# Designing a minibinder for a Sutterella NlpE domain protein

The target is an NlpE C-terminal OB domain-containing protein from Sutterella.

Target sequence: MKNASRISIAALCAAAALGLAGCNSPSSGTAPEAAPVQVQAQDLTPMQKAAGVYAGELPCADCSGIRTTLYLRANGVYTRISEYVGRDTFEDGGQWTIDEKGVVTMTPAVKGGQPSLARVEEGAVRLLNADGDAVEGPMADLYVLKKDQ

Starting binder: QSYYEAYLYMRRNPDGAIFGRLLREDYGIGLAHLLSKAQRREFVERHRREFSPRSYRVLRRYANQ

Predicted complex (target, then binder):
């Protein structure tokens, strides 16, 4: 039977320390009820800055569009959901990294899956081809996924 | 111009459905315009017999751009 020992705090209370409770709060206590330390955008890592949900509708060779949602998680995991409008929905996922040029590399978990590239832009990612080049020309903006936050 | 223009041609073409399916089979949910130049060439040659002669010529021409 020992359980009570700890609560026998009893002892503790004798520490007269009691008289201090009220007084302490004023000191530094006042403190720093200050706004919690906010992680500012400029303090985030590139991966933390790029993390988020991105969505758009990509061109489809055999349907009206591919409704694409890309989840970039701050822990380096991605999930991509691709809905071929009026047809099947596909999902893939794996790990992603970002380099110093703002290029995201998505490496699928499936063996033999082909990596995907994207460049981070203001409030979006732009899909790149496997050579790292952006789509050019009048339809270039169709390959942009907007960030949802 | 780019392999993307071949993609637009294929969308108006009966071979477009085959093109879209084979892209998905070979590259997962990849898109033709997101292939590297090497992948475009490899894809066109791997599947040349699935396309009409005209579609093959269009795809081959743009795969080298």
């Amino acid at each position: 039977m020992k359980n009570a020992s700890r609560i026998s705090i009893a002892a503790l209370c004798a520490a007269a320390a009691l008289g201090l409770a009220g007084c302490n709060s004023p000191s530094s206590g006042t403190a720093p009820e200050a706004a919690p330390v906010q992680v500012q955008a400029q303090d985030l890592t590139p991966m933390q800055k790029a993390a988020g949900v991105y969505a758009g509708e990509l061109p489809c060779a055999d349907c009206s569009g591919i409704r694409t949602t890309l989840y970039l998680r701050a822990n380096g995991v991605y999930t991509r959901i691709s809905e071929y409008v009026g047809r099947d929905t596909f999902e893939d996922g794996g790990q992603w990294t970002i380099d110093e040029k703002g290029v995201v590399t998505m490496t699928p978990a499936v063996k033999g899956g082909q990596p995907s590239l994207a460049r981070v832009e203001e409030g979006a990612v732009r899909l790149l081809n496997a050579d790292g080049d952006a789509v050019e020309g009048p339809m270039a903006d169709l390959y942009v996924l907007k960030k949802d936050q | 111009q780019s392999y993307y223009e071949a993609y637009l041609y294929m969308r108006r073409n009966p071979d477009g459905a085959i093109f879209g399916r084979l892209l998905r089979e070979d590259y997962g949910i990849g898109l033709a315009h997101l292939l590297s130049k090497a992948q475009r060439r490899e894809f066109v040659e791997r599947h040349r017999r699935e396309f009409s002669p005209r579609s093959y010529r269009v795809l081959r021409r743009y795969a080298n751009q």

Every structure here is predicted, and every verdict on binding is computed from those structures rather than measured.

1. Q: Is predicted binding better after R40S, or not? A: Not. It's far worse. R40, in the binder's third helix, has no lasting contact with the target, yet with serine the binder cannot be placed reliably. The contacts don't explain this, though arginine may support the binder's own fold.

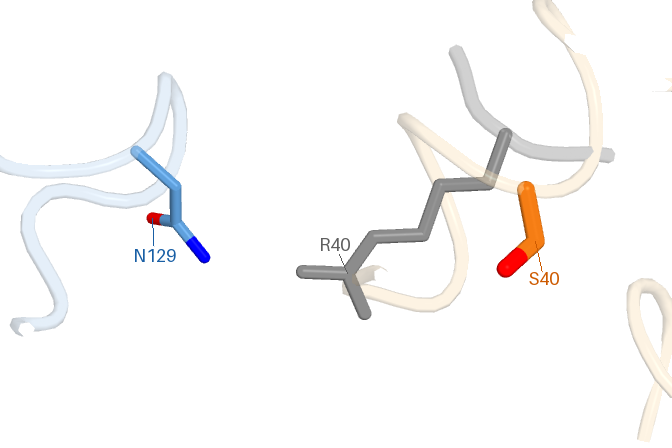
R40S laid onto the earlier pose near the target's N129, with the old side chain gray, the new one orange and target residues blue. Throughout, dashed lines are the polar contacts of just the one model drawn; the description keeps to bonds found in a majority of the models.

2. Q: Do Y7D and A17D leave modelled binding better or worse than the parent sequence's? A: Worse. Y7, in helix 1, rests on the target's P59, while A17, in helix 2, grazes its D62. The variant's pose is uncertain. Losing a ring against proline could hurt, as could putting one acid near another.

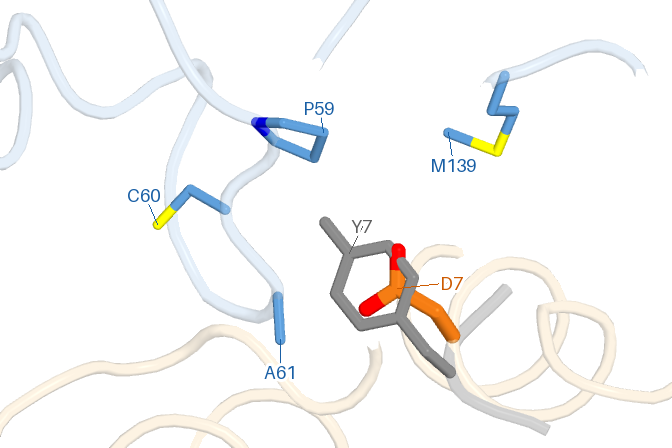
Y7D with the target's P59, C60, A61 and M139.

3. Q: Is L34R predicted to be a help, a hindrance or neither? A: A hindrance. L34, in the binder's loop between helices 2 and 3, lies against the target's L127 and shares a backbone hydrogen bond with its A130. With arginine, no dependable pose emerges. A long, charged side chain probably suits this greasy spot poorly.

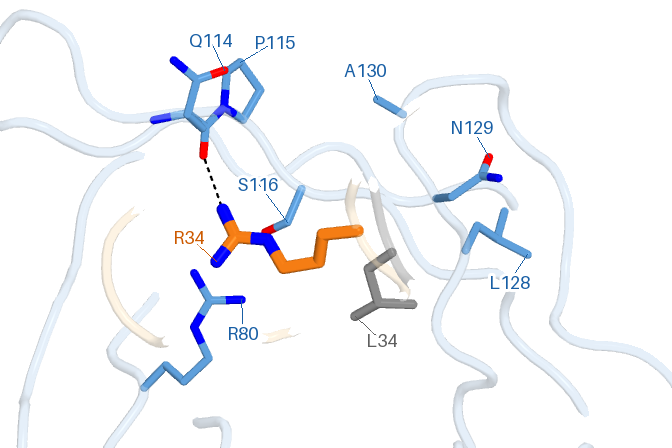
L34R among the target's R80, Q114 to S116 and L128 to A130.

4. Q: Would the binder be expected to bind better or worse after L35Q? A: Much worse, apparently. This loop leucine only brushes the target's N129 and A130, and glutamine leaves the pose unresolved. Such light contact explains little, but leucine may help hold the loop in shape.

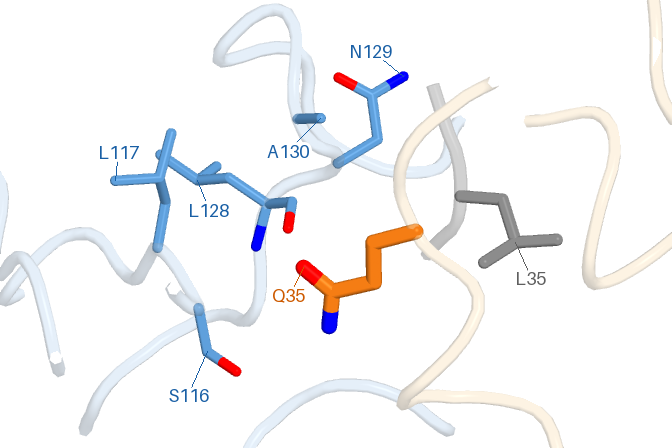
L35Q near the target's S116, L117 and L128 to A130.

5. Q: Does I29P give the target a stronger predicted partner? A: Yes, a much stronger one. In the loop, isoleucine meets the target's F90, whereas proline meets both F90 and Y84. Proline sits well against aromatic rings and may also stiffen the loop. The binder's L31 moves from the target's L58 to Q114, and L34 gains Y143, although Y7 loses P59. This variant becomes the parent sequence.

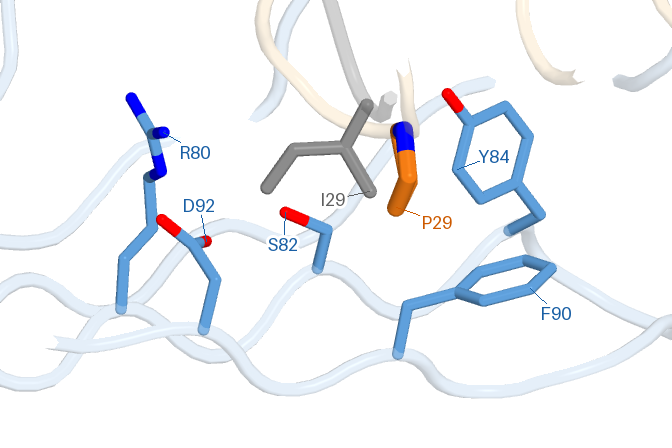
I29P with the target's R80, S82, Y84, F90 and D92.

6. Q: Is computed binding better after A6L and H33F? A: Better, yes. Position 6, in helix 1, makes no consistent target contact either way. In the loop, histidine skims the target's P59 and I66, while phenylalanine settles against P59, C60 and A61, a largely nonpolar stretch that should suit it. The binder's Y3 gains the target's V135 and Y143, and Y4 gains P138, though P29 loses Y84. Both replacements carry forward, their separate effects unknown.

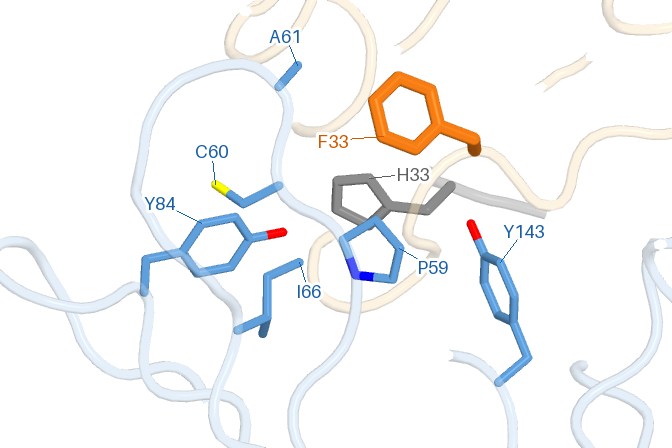
H33F with the target's P59 to A61, I66, Y84 and Y143.

7. Q: Does L34I leave predicted binding better or worse? A: Worse. The loop leucine touches the target's L127, L128, N129 and Y143 and bonds backbone to backbone with A130. Isoleucine keeps only L127 and Y143, and the binder's G30 loses its backbone hydrogen bond to the target's Y84. Both side chains are greasy, so shape seems to matter: branching next to the backbone may distort the loop.

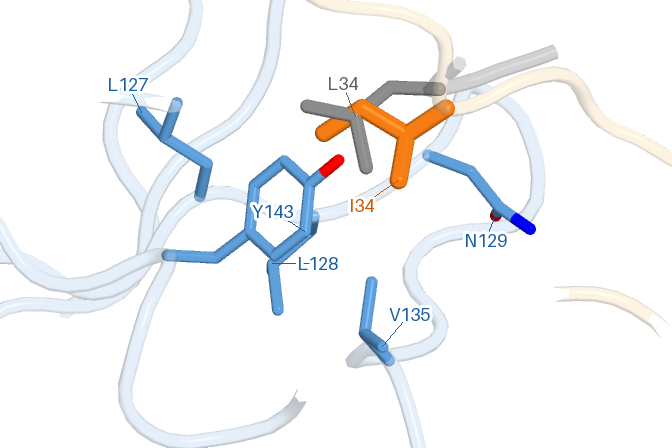
L34I with the target's L127 to N129, V135 and Y143.

8. Q: What is the modelled verdict on G16N with P29S: help, hindrance or neither? A: A large hindrance. In helix 2, G16 hardly reaches the target's A61 and D62, while asparagine hydrogen-bonds to A61's backbone and touches D62. Serine in the loop, however, gives up proline's hold on the target's F90 and merely grazes Y84. The binder's A32 also loses the target's L58 and Y143. Removing proline is a plausible cause, though it isn't tested alone.

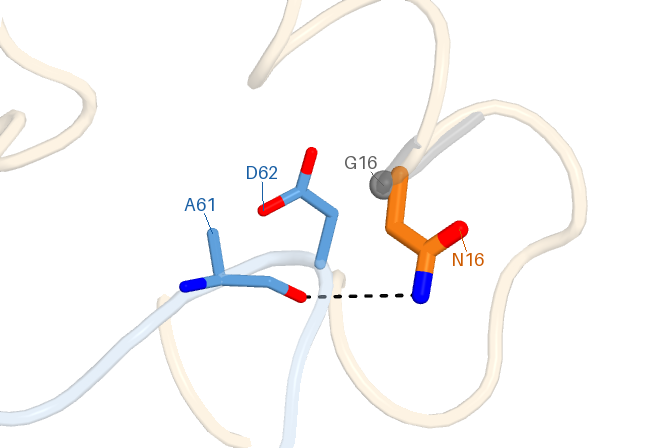
G16N beside the target's A61 and D62.

9. Q: Should we expect better or worse binding after Y7F and F33H? A: Far worse. In helix 1, tyrosine touches the target's P59 and M139, whereas phenylalanine trades M139 for C60 and A61. In the loop, restoring histidine reduces phenylalanine's packing against P59, C60 and A61 to glancing contacts. The binder's Y4 also loses the target's P138, and R11 loses A61. Either replacement could be responsible.

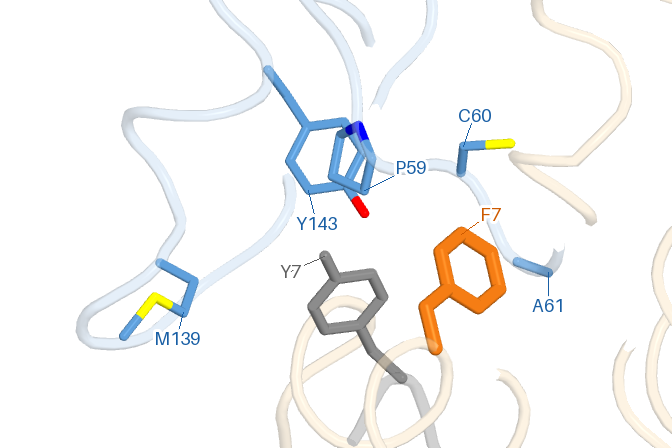
Y7F with the target's P59 to A61, M139 and Y143.

10. Q: Does S36F make a stronger partner in the prediction? A: No, a much weaker one. The small serine at the loop's end sits against the target's A130, and with phenylalanine the binder has no trustworthy placement. There may be no room for a ring so near the target's backbone.

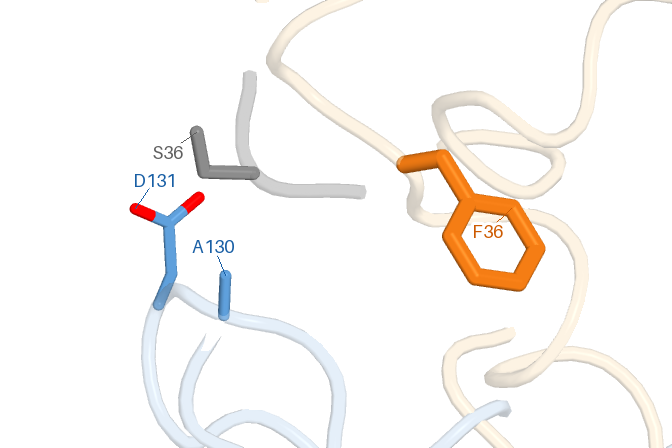
S36F laid onto the earlier pose beside the target's A130 and D131.

11. Q: Is modelled binding better after Y3P and A32F, or not? A: Not. It's far worse. At the start of helix 1, proline keeps tyrosine's contact with the target's V135 but loses Y143. In the loop, A32 touches the target's L58 and hydrogen-bonds through its backbone to Y143, while phenylalanine holds onto nothing. The binder's G30 loses its bond to the target's Y84 too, suggesting a displaced loop.

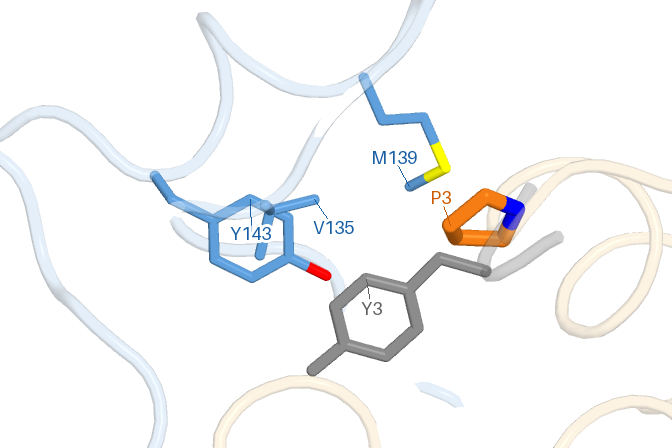
Y3P with the target's V135, M139 and Y143.

12. Q: Does A32W leave computed binding better or worse than the parent sequence's? A: Much worse. Like phenylalanine, tryptophan loses alanine's contacts with the target's L58 and Y143 and finds no substitute. Nearby, the binder's P29 loses the target's F90, and F33 loses P59. This replacement acts alone, which strengthens the case that a bulky ring here pushes the loop out of position.

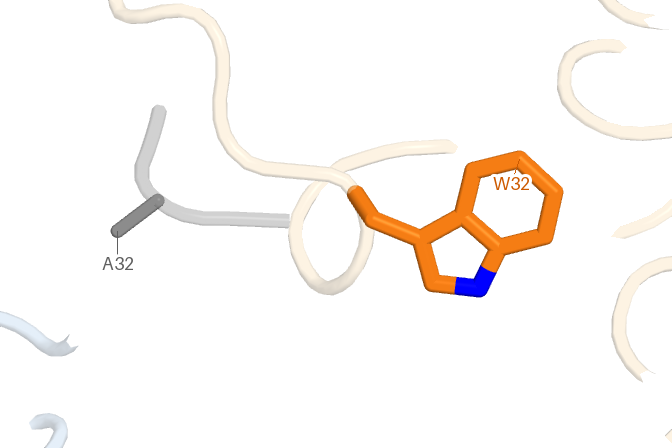
A32W, with the old binder laid onto the new pose and no target residue close enough to draw.

13. Q: Taken together, are Y3L, M10F, G20A and G30K a predicted help or hindrance? A: A serious hindrance. In helix 1, L3 keeps the target's V135 but loses Y143, and F10 loses methionine's faint contact with A61. In helix 2, A20 presses more closely on the target's D62. In the loop, K30 swaps glycine's backbone bond to the target's Y84 for contact with Q114 and a bond to P115's backbone. The binder's A32 again loses both its partners. The loop may need glycine's flexibility, but no single replacement can be blamed.

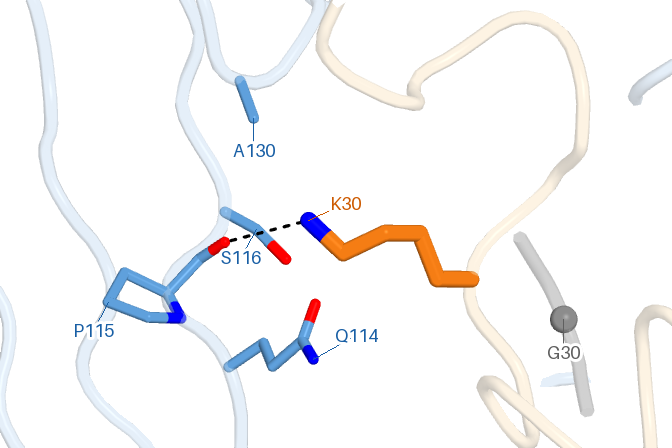
G30K near the target's Q114 to S116 and A130, with the old binder laid onto the new pose.

14. Q: Would predicted binding be better or worse after R11K, G20I, L31I and L34M? A: Far worse. In helix 1, K11 keeps arginine's bond to the target's C63 backbone and adds one to C60, but loses A61. In helix 2, I20 leans on the target's A61 and D62, which glycine only skimmed. In the loop, I31 trades a light touch on the target's S116 for Y143. M34 keeps the A130 bond but exchanges leucine's packing partners for S116. The binder's F19 and A32 lose contacts too, so the new ones probably reflect a poorer overall fit.

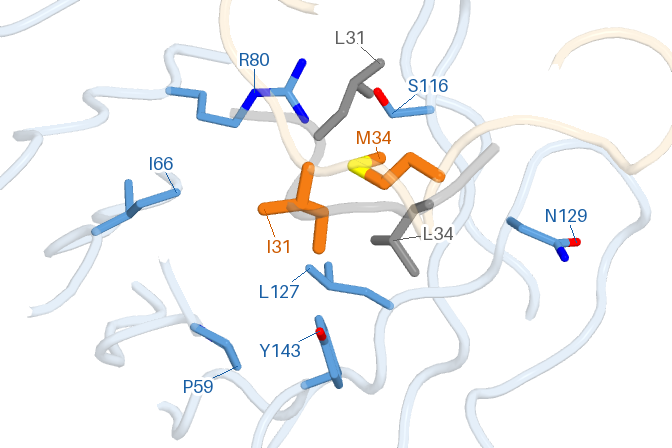
L34M and L31I with the target's P59, I66, R80, S116, L127, N129 and Y143.

15. Q: Is the Y7R variant expected to be a stronger partner? A: No, a far weaker one. Tyrosine lies against the target's P59 and M139, while arginine only brushes P59, C60, C63 and S64. One helical turn away, the binder's R11 loses both the target's A61 and its bond to C63. A flexible, charged chain seems a poor substitute for a flat ring on this nonpolar surface.

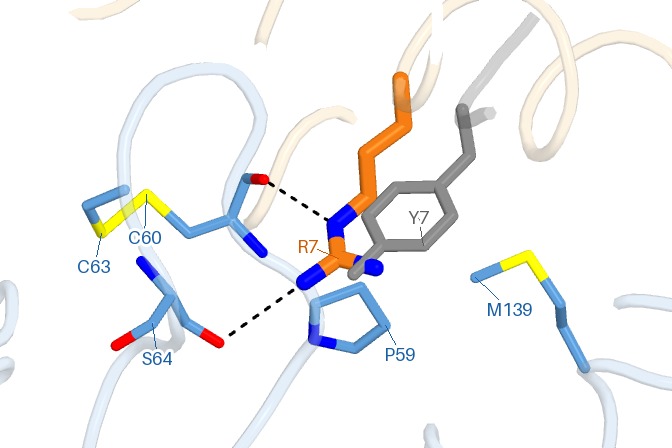
Y7R with the target's P59, C60, C63, S64 and M139.

16. Q: Is computed binding better after Y27R and Q39L? A: No, it's much worse. Y27, in helix 2, lightly touches the target's Q114, and Q39, in helix 3, hydrogen-bonds to it. The variant has no convincing pose. Leucine's side chain cannot make that bond, although losing the tyrosine may matter too.

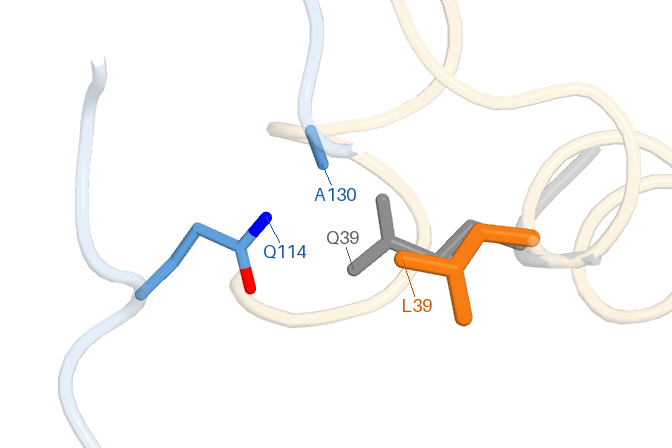
Q39L laid onto the earlier pose near the target's Q114 and A130.

17. Q: Do Y3P, D15E, L31T and A32Q leave modelled binding better or worse? A: Better. In helix 1, P3 trades the target's V135 and Y143 for M139. Neither E15, in helix 2, nor T31, in the loop, keeps up any target contact. Q32 retains alanine's backbone bond to the target's Y143 and, in place of L58, touches C60 and hydrogen-bonds to D62 and A61's backbone. The binder's F33 shifts to the target's M139, and S36 gains D131. Slender, polar glutamine plausibly fits where rings did not, though its effect isn't isolated. All four replacements enter the parent sequence.

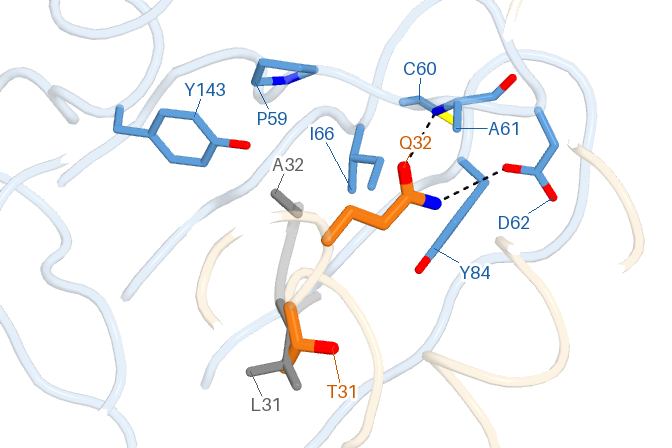
A32Q and L31T with the target's P59 to D62, I66, Y84 and Y143.

18. Q: Is R11Y a help, a hindrance or neither for predicted binding? A: A major hindrance. Arginine reaches from helix 1 to touch the target's A61 and hydrogen-bond to C63's backbone. Tyrosine only grazes C60, A61 and C63, and the binder's Q32 loses its bond to the target's D62. Arginine's reach and hydrogen-bond donors likely suit this exposed backbone better.

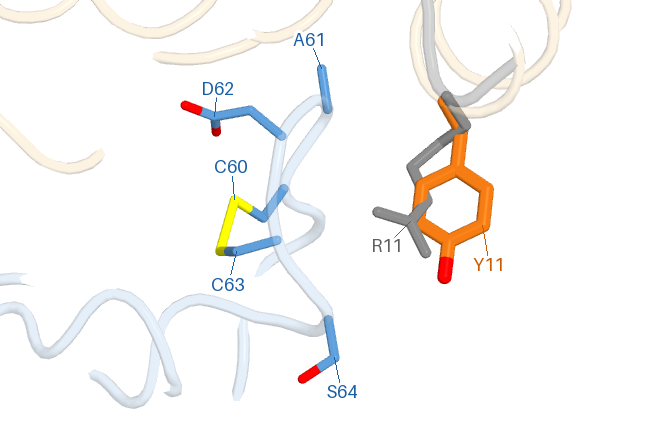
R11Y beside the target's C60 to S64.

The best design is variant 17, which carries Y3P, A6L, D15E, I29P, L31T, A32Q and H33F. It is predicted to bind far better than the starting binder, and its interface is modelled with confidence.

Final binder: QSPYELYLYMRRNPEGAIFGRLLREDYGPGTQFLLSKAQRREFVERHRREFSPRSYRVLRRYANQ

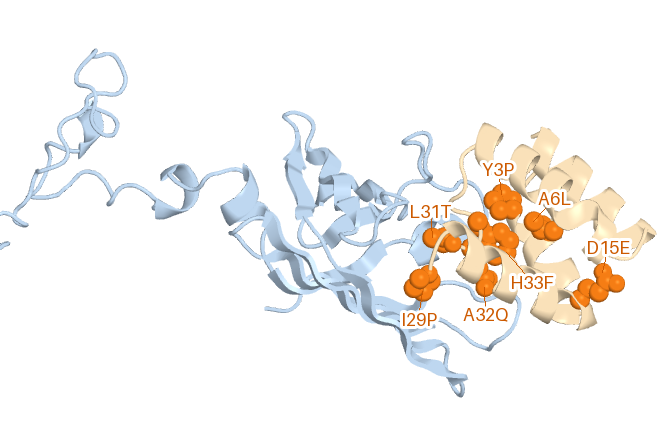
The final complex, with the target pale blue, the binder pale orange and the side chains that differ from the start as orange spheres.

So what does this target want? The predictions favor a precisely shaped binder loop: proline at 29 against the target's F90, and leucine at 34 against L127, N129 and Y143, with a backbone bond to A130. Between them, the best design has G30 bonding to the target's Y84, Q32 bonding to A61, D62 and Y143, and F33 resting on M139, though these three are only tested alongside other changes. A small residue at 36 appears to suit the target's A130 and D131.

From the helices, the predictions favor tyrosine at 7 on the target's P59, C60 and M139, and arginine at 11 reaching C63's backbone. Supporting contacts come from the binder's P3 and Y4 on the target's M139, F19 on A61, R24 on Y84 and F90, K37's backbone on D131, and Y27 and Q39 on Q114.

They disfavor charge at binder positions 7 and 34, isoleucine at 34, and aromatic rings at 11, 32 and 36. They also favor keeping L35 and R40, which hardly touch the target yet prove costly to replace.